The target was the LpdD-like chaperone-like domain-containing protein from candidate division MSBL1.

Target sequence: MNLSIGEGRTEVFLEGEKIGIGYLVKITGGEVHIGAVALGSFHKKSGRAYSSVMTLPGHKDDRIAKESAEIIARELRTDAVVVTGIHIDNITETEIKEIIKNSRKIVSRFINKTRSPPSHPRCL

Starting minibinder sequence: GSSYEKAKEIAKEILEELKKSNSVSYAQLYDEGFYFRDKDGNSYLALVDENSSGELEFELYALSKVDEKKFKKLEKKLEKLFEEIYKKIKQ

Structure prediction before any mutation:
């Protein structure tokens, strides 16, 4: 599954695939790379999702990866790996906020499409 | 910035008020945003964001299919709560 949200420098892309009952999700923007990797897990007993994050340079990537992995694991009730790689030269504070917002939107869209497969075209 | 810290504070307060209602089965705070589910299984993402004029505003997004009338009612309710909290914090 390939999705995008936003325009220009702050456009965010998502590529998601199923691995067994779990998911592997890539969230990228600007110059694509590996900035952070998060594993989200869902615990049926508590009804909660937990995450572990491994970070390379790029603090914004680790927050996006961690948050996204937790939300995906919680909503889809399974394990999810999220890889983030977002780099934009001379990024402004406004652009950082827009990227975070677009990342949250694209995760929401991924969950909706995954939970409601294209057998019902009104769910875009 | 103080705008971002205000956004985080507002999001936290909205979530705490939302939790007091018996209509929420799960919620999680993510800085200036939060996720929640109602008892009907509908899922939402809420954000406190700065607009182009530097003022904070509230945004609500559905993570699942939600009846449009139900969504609009909830959106208006949470926007009103946001305005009340934001007014207090701006003083």
């Amino acid at each position: 599954m390939n999705l995008s949200i936003g325009e220009g420098r702050t456009e965010v892309f998502l590529e998601g695939e199923k691995i067994g009952i779990g998911y592997l999700v890539k969230i990228t923007g600007g110059e694509v790379h590996i900035g952070a990797v998060a594993l989200g897990s869902f615990h049926k007993k508590s009804g909660r999702a937990y995450s572990s994050v491994m970070t390379l340079p790029g603090h914004k990537d680790d927050r996006i990866a961690k948050e996204s992995a937790e939300i995906i694991a919680r909503e889809l009730r399974t394990d999810a790996v999220v890889v983030t790689g977002i780099h934009i030269d001379n990024i402004t504070e406004t652009e950082i906020k827009e990227i975070i917002k677009n990342s949250r939107k694209i995760v929401s869209r991924f969950i909706n499409k995954t939970r409601s497969p294209p057998s019902h075209p009104r769910c875009l | 910035g103080s705008s971002y810290e205000k956004a985080k504070e507002i999001a936290k307060e909205i979530l705490e008020e939302l939790k007091k209602s018996n209509s929420v089965s799960y919620a999680q705070l993510y800085d200036e945003g939060f996720y929640f589910r109602d008892k009907d299984g509908n899922s939402y993402l809420a954000l406190v964001d700065e607009n182009s004029s530097g003022e904070l505003e509230f945004e609500l997004y559905a993570l699942s299919k939600v009846d449009e009338k139900k969504f609009k009612k909830l959106e208006k309710k949470l926007e009103k709560l946001f305005e009340e909290i934001y007014k207090k914090i701006k003083q």

All structures and binding outcomes here were predicted by computation, and none was measured.

## Design 1: Lys19

The change p.Lys19Leu was expected to weaken binding greatly. Binder Lys19, in the first helix, had no consistent contact with the target, yet with leucine there the complex could not be modelled reliably. The contacts did not explain this, and the starting design remained the baseline.

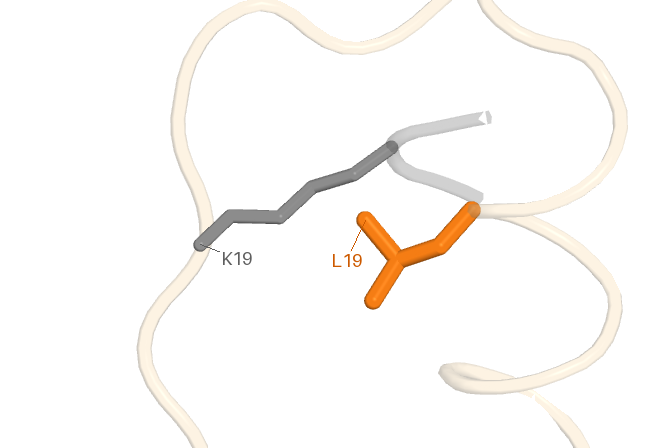
The p.Lys19Leu site, with the old side chain gray and the new one orange; target residues, blue in these close-ups, lie too far away to be drawn here. Throughout, dashed lines are the polar contacts of just the one model drawn; only those that persist from model to model count as bonds in the text.

## Design 2: Ser43

In the binder's third strand, p.Ser43His was predicted to strongly disfavor binding. The serine had hydrogen-bonded to target Glu75, whereas the histidine variant had no dependable placement on the target. A bulky ring may not have fitted where a small hydroxyl did. The change was dropped.

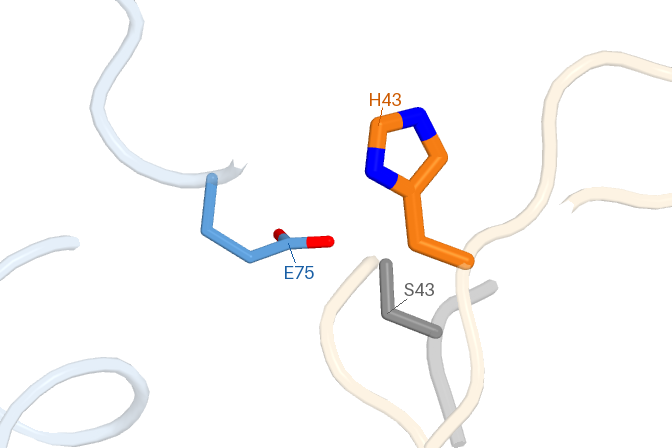
The p.Ser43His change beside target Glu75.

## Design 3: Tyr4

The prediction for p.Tyr4Val was a large loss of affinity. From the binder's first helix, Tyr4 had hydrogen-bonded to target Arg63. Valine is much shorter and has no hydroxyl, which may be why no convincing complex emerged. Tyrosine stayed.

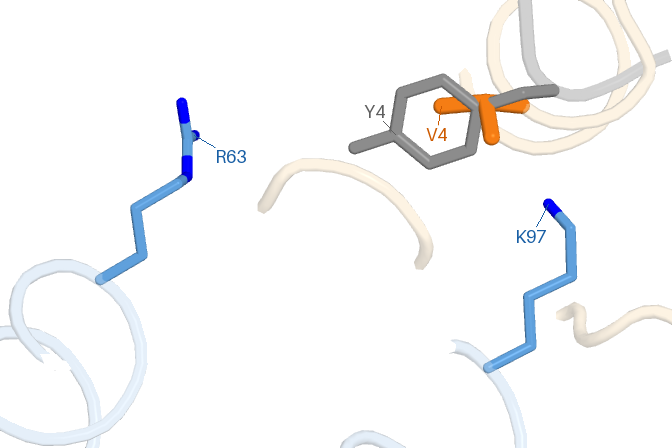
The p.Tyr4Val change with target Arg63 and Lys97.

## Design 4: Glu32

The p.Glu32Gln variant's engagement with the target was predicted to fade. Glu32, in the binder's second strand, had formed a salt bridge with target Arg104, and with glutamine the binding arrangement became uncertain. Since the amide keeps the size but removes the charge, the charge probably mattered. The baseline stood.

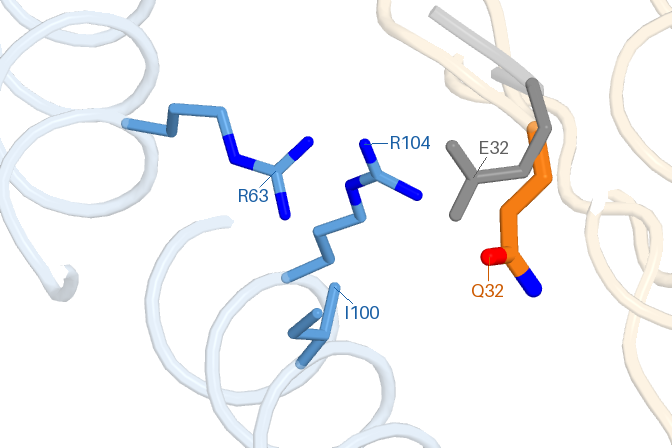
The p.Glu32Gln change with target Arg63, Ile100 and Arg104.

## Design 5: Ala62

The change p.Ala62Arg was expected to leave binding about as it was. Ala62, in the binder's fourth strand, had a backbone hydrogen bond to target Asn112. Arginine kept this and added another to target Ser108. Contact through the backbone could explain why side-chain size mattered so little. The change was not adopted.

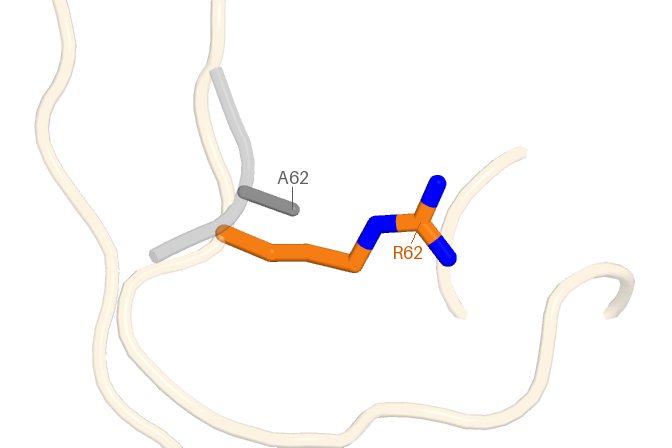
The p.Ala62Arg site, with no target residue near enough to be drawn.

## Design 6: Asp31

In the loop after the binder's first strand, p.Asp31Glu had a roughly neutral influence on predicted binding. Glutamate preserved the aspartate's salt bridge with target Arg63 and also lay against that residue. Either acid apparently reached the flexible arginine well enough, and the baseline kept aspartate.

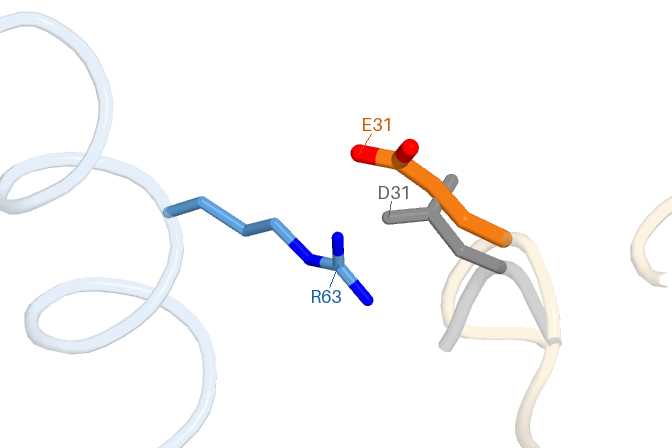
The p.Asp31Glu change beside target Arg63.

## Design 7: Leu45

The computed verdict on p.Leu45Asn was strongly affinity-reducing. Leu45, in the binder's third strand, had rested against target Arg104, while the asparagine variant could not be positioned with confidence. Arginine has a hydrocarbon stem beneath its charged tip, and a short polar amide was probably a poor cover for it. The change was discarded.

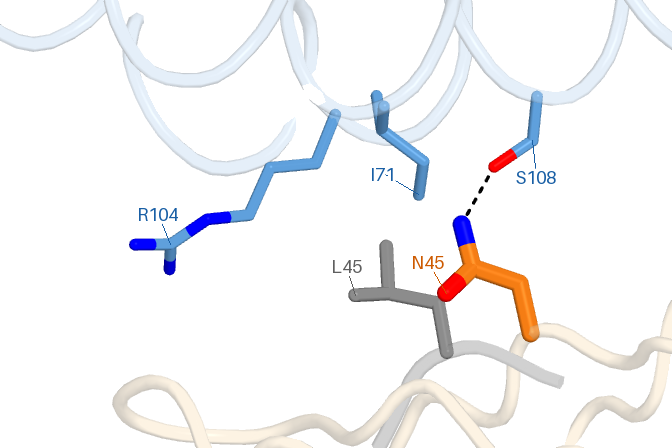
The p.Leu45Asn change with target Ile71, Arg104 and Ser108.

## Design 8: Tyr30

The p.Tyr30His variant's modelled engagement remained about steady. Tyr30, in the binder's first strand, had lain against target Glu67, Glu70 and Ile71, with a hydrogen bond to Glu70 and a backbone one to Arg104. Histidine retained only the Glu67 packing and the backbone bond.

New hydrogen bonds, from binder Gln28 to target Glu70 and binder Tyr35 to target Glu67, may have compensated, although binder Arg37 also came near the like-charged target Arg115. The baseline was unchanged.

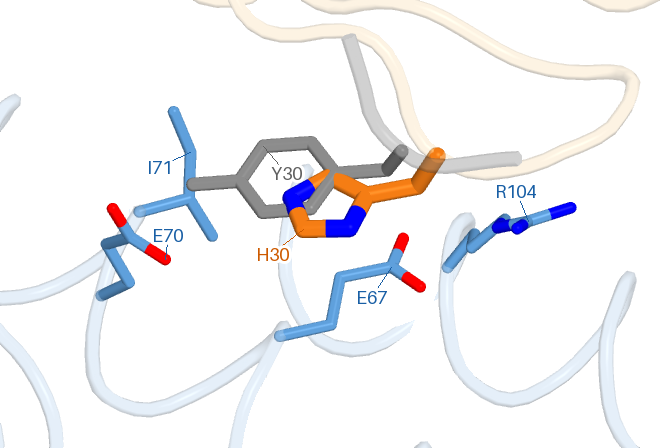
The p.Tyr30His change with target Glu67, Glu70, Ile71 and Arg104.

## Design 9: Glu50

The change p.Glu50Asn was expected to make little difference to binding. In the binder's third strand, a salt bridge to target Lys97 became a hydrogen bond, and binder Ala62 gained a backbone hydrogen bond to target Ser108. A neutral polar partner seemed sufficient for this lysine, but the change was not carried forward.

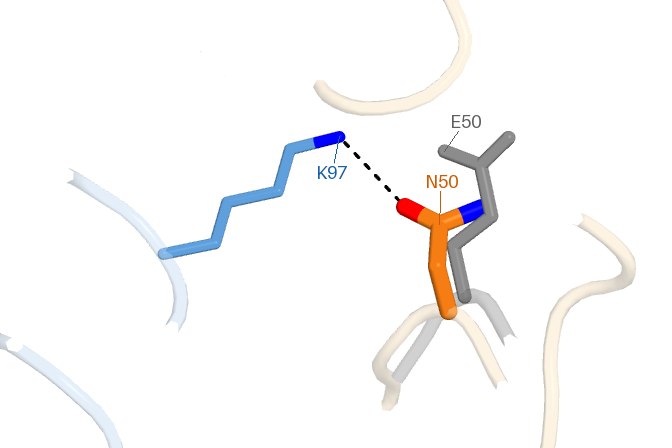
The p.Glu50Asn change beside target Lys97.

## Design 10: Tyr61

In the binder's fourth strand, p.Tyr61Trp was predicted to favor binding. Both rings packed against target Lys105, and the broader indole plausibly covered the lysine's stem better.

Elsewhere, binder Glu59 gained a salt bridge to target Lys105 and binder Tyr35 a hydrogen bond to target Glu67. Less favorably, binder Tyr30 lost contact with target Ile71, and binder Arg37 approached target Arg115. This design became the baseline.

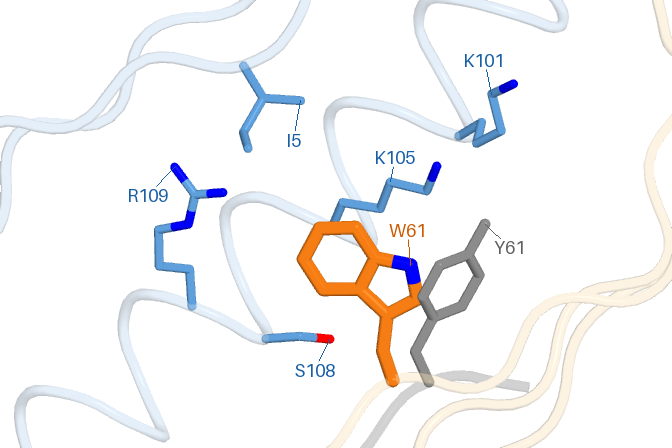
The p.Tyr61Trp change with target residues including Lys101, Lys105 and Ser108.

## Design 11: Asp31

The prediction for p.Asp31Asn was a steep fall in affinity. The binder loop's salt bridge with target Arg63 dwindled to a glancing contact, and the binder shifted on the target. Its Tyr35 moved from target Glu67 to Arg74, its Tyr4 left target Lys97, and its Tyr30 gained packing against target Glu70 and Ile71.

As glutamate had been tolerated, negative charge seemed more important than length here. The change was dropped.

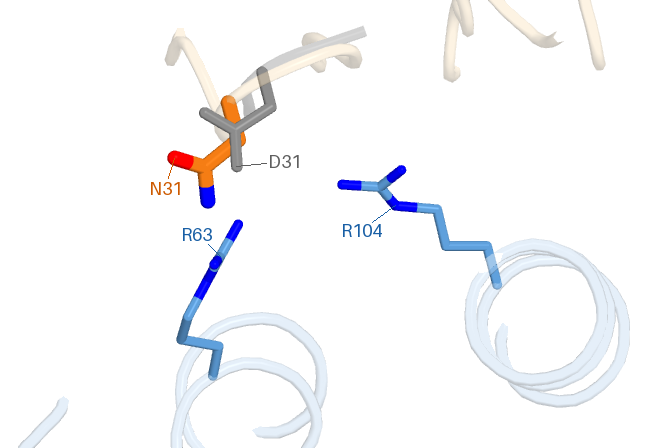
The p.Asp31Asn change with target Arg63 and Arg104.

## Design 12: Leu63

The p.Leu63Lys variant's engagement was predicted to fade sharply. In the baseline, this binder loop leucine nestled against target Ile71, Glu75 and Ser108 and made a backbone hydrogen bond to Arg115. Lysine yielded no trustworthy complex, perhaps because it put a positive charge in a partly nonpolar site near that arginine. Leucine was retained.

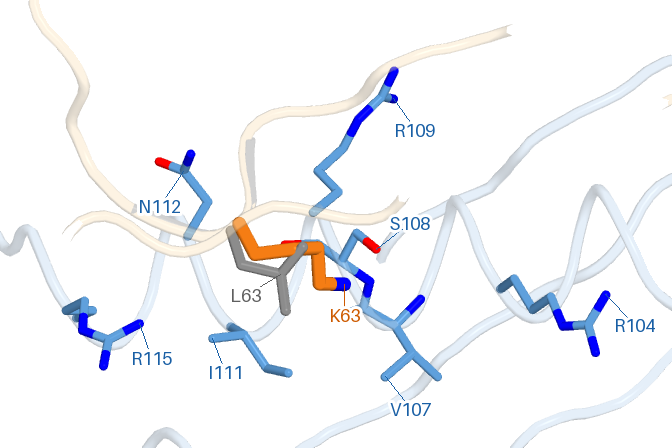
The p.Leu63Lys variant laid onto the earlier design's pose, with target residues including Ser108, Ile111, Asn112 and Arg115.

## Design 13: Ser64

The change p.Ser64Arg was expected to weaken binding substantially. Ser64, in the same binder loop, had sat against target Arg115. Arginine kept that contact and gained a salt bridge to target Glu75, but brought its own positive charge close to Arg115.

Binder Arg37 moved away from target Arg115, and binder Leu63 lost its packing against target Ile71. The new repulsion and lost packing probably outweighed the gains, and the baseline stood.

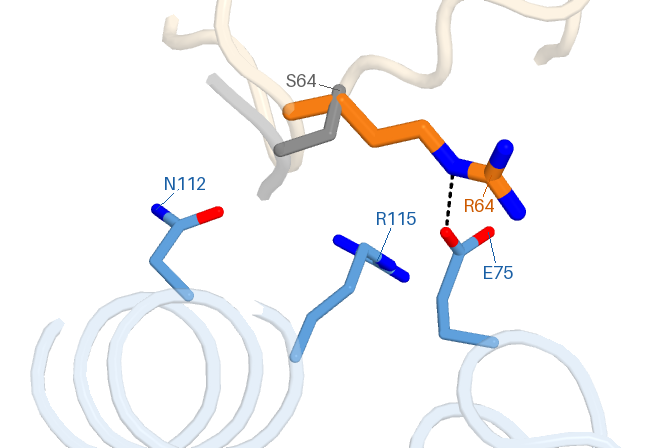
The p.Ser64Arg change with target Glu75, Asn112 and Arg115.

## Design 14: Leu45

In the binder's third strand, p.Leu45Met favored binding in the prediction. Leucine had contacted target Arg104, while methionine reached Ile71 as well. Together with the asparagine result, this suggested that the site suited a long, flexible, nonpolar side chain.

Binder Tyr30 gained packing against target Glu70 and Ile71, and binder Tyr4 a hydrogen bond to target Arg63, while binder Tyr35 lost its contacts with target Glu67 and Ile71. Met45 joined Trp61 in the new baseline.

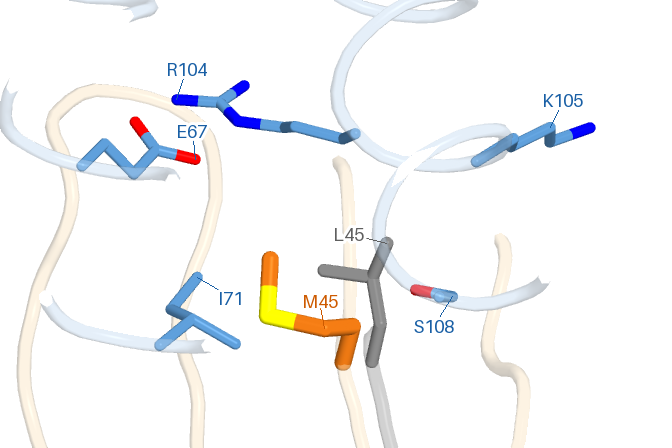
The p.Leu45Met change with target residues including Ile71, Arg104 and Ser108.

## Design 15: Trp61

The computed effect of p.Trp61Glu was strongly affinity-reducing. The binder's tryptophan now lay across target Arg104, Lys105 and Ser108 and hydrogen-bonded to Ser108, and glutamate kept only that bond. Binder Glu59 lost its salt bridge to target Lys105 and binder Tyr30 its packing against target Glu70, though binder Tyr26 gained contact with target Arg48.

Despite its positive charge, this patch seemed to prefer a broad ring to an acid. Tryptophan stayed.

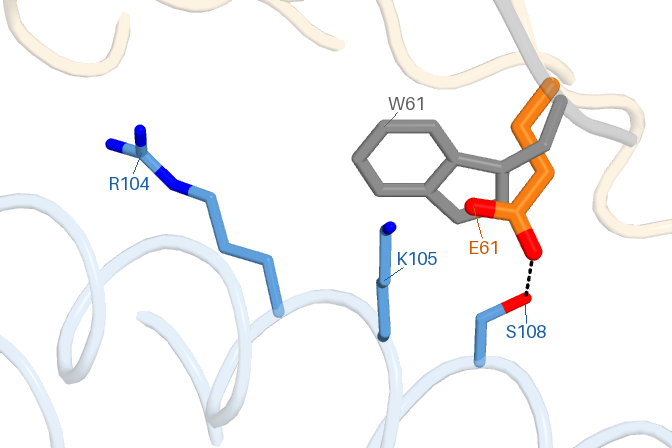
The p.Trp61Glu change with target Arg104, Lys105 and Ser108.

## Design 16: Tyr30

The p.Tyr30Phe variant's modelled engagement dropped markedly. The binder's phenylalanine still rested on target Glu67 and Ile71, but lost tyrosine's hydrogen bonds to Glu70 and Arg74, its packing against Glu70 and its backbone bond to Arg104. Binder Trp61 slipped off target Ser108, while binder Glu59 gained a salt bridge to target Lys101.

Histidine had been tolerated on an earlier baseline, so this charged surface may have needed a ring with a polar group rather than the hydroxyl specifically. The change was not kept.

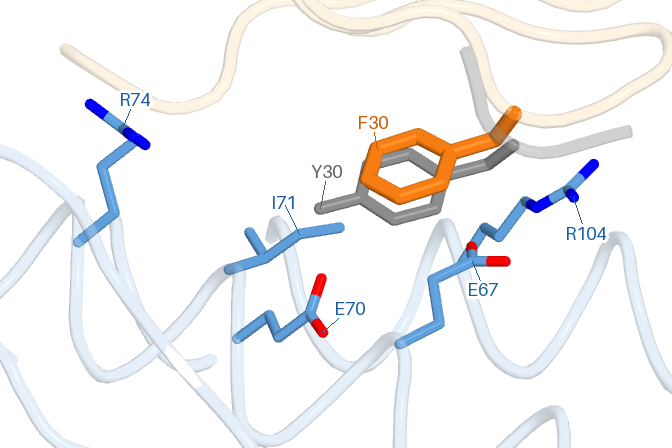
The p.Tyr30Phe change with target Glu67, Glu70, Ile71, Arg74 and Arg104.

## Design 17: Glu32

The change p.Glu32Arg was expected to weaken binding severely. In this baseline, binder Glu32 formed salt bridges with target Arg63 and Arg104, and reversing its charge left no credible bound arrangement. Repulsion from those arginines was the likely cause, consistent with the milder predicted loss for neutral glutamine. Glutamate was retained.

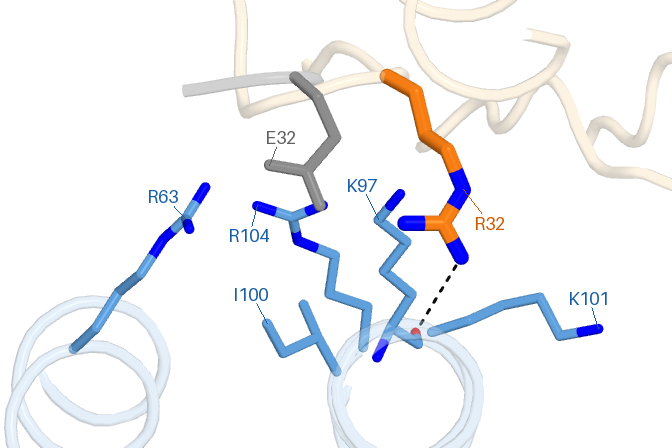
The p.Glu32Arg change with target residues including Arg63, Lys101 and Arg104.

## Design 18: Leu47

In the binder's third strand, p.Leu47Gln was predicted to favor binding. Leucine had rested against target Lys101, and glutamine preserved that contact while adding a hydrogen bond to target Arg104. Its carbon stem and polar tip appeared to suit these basic residues, although binder Trp61 lost its packing against target Ser108. The change was carried forward.

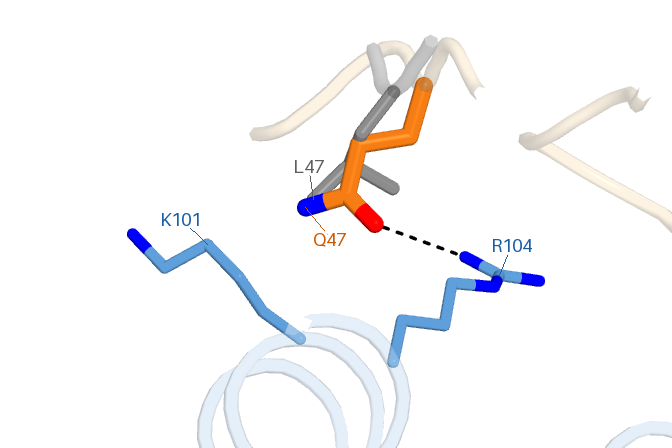
The p.Leu47Gln change with target Lys101 and Arg104.

## The final design

The best design combined p.Tyr61Trp, p.Leu45Met and p.Leu47Gln. It was predicted to bind far better than the starting design, and its interface was modelled with confidence.

Final sequence: GSSYEKAKEIAKEILEELKKSNSVSYAQLYDEGFYFRDKDGNSYMAQVDENSSGELEFELWALSKVDEKKFKKLEKKLEKLFEEIYKKIKQ

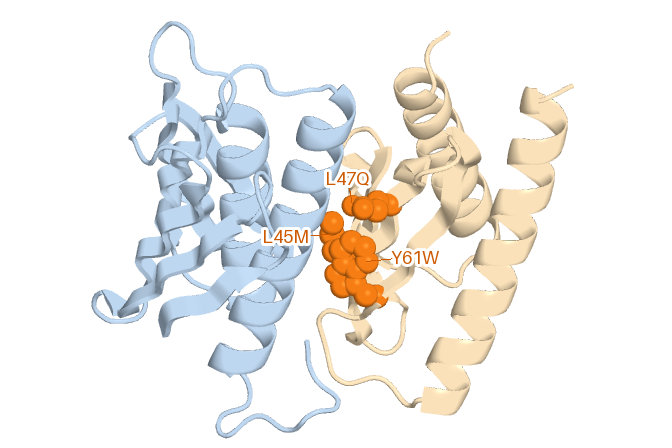
The whole final complex, with the target pale blue, the binder pale orange and the side chains that differ from the start shown as orange spheres.

## What the target wanted

The predictions favored a binder that laid its strands across the target's helices, with target Arg104 as a hub. Around that arginine, the binder did best with a long nonpolar Met45 that also reached target Ile71, a hydrogen-bonding Gln47, and a broad aromatic Trp61 extending over target Lys105.

They also favored acids at binder positions 31 and 32, facing target Arg63 and Arg104, and a polar ring at binder position 30, near target Glu67 and Glu70. On the binder, Tyr4, the small Ser43 and the nonpolar Leu63 were worth preserving, as was Lys19 for reasons the contacts did not reveal. Positions 50 and 62 each tolerated the one substitution tried.

The changes to avoid, by these predictions, were removing the negative charge at binder positions 31 or 32, putting a short polar residue at 45 or an acid at 61, making the ring at 30 wholly nonpolar, and adding positive charge at 63 or 64, beside target Arg115.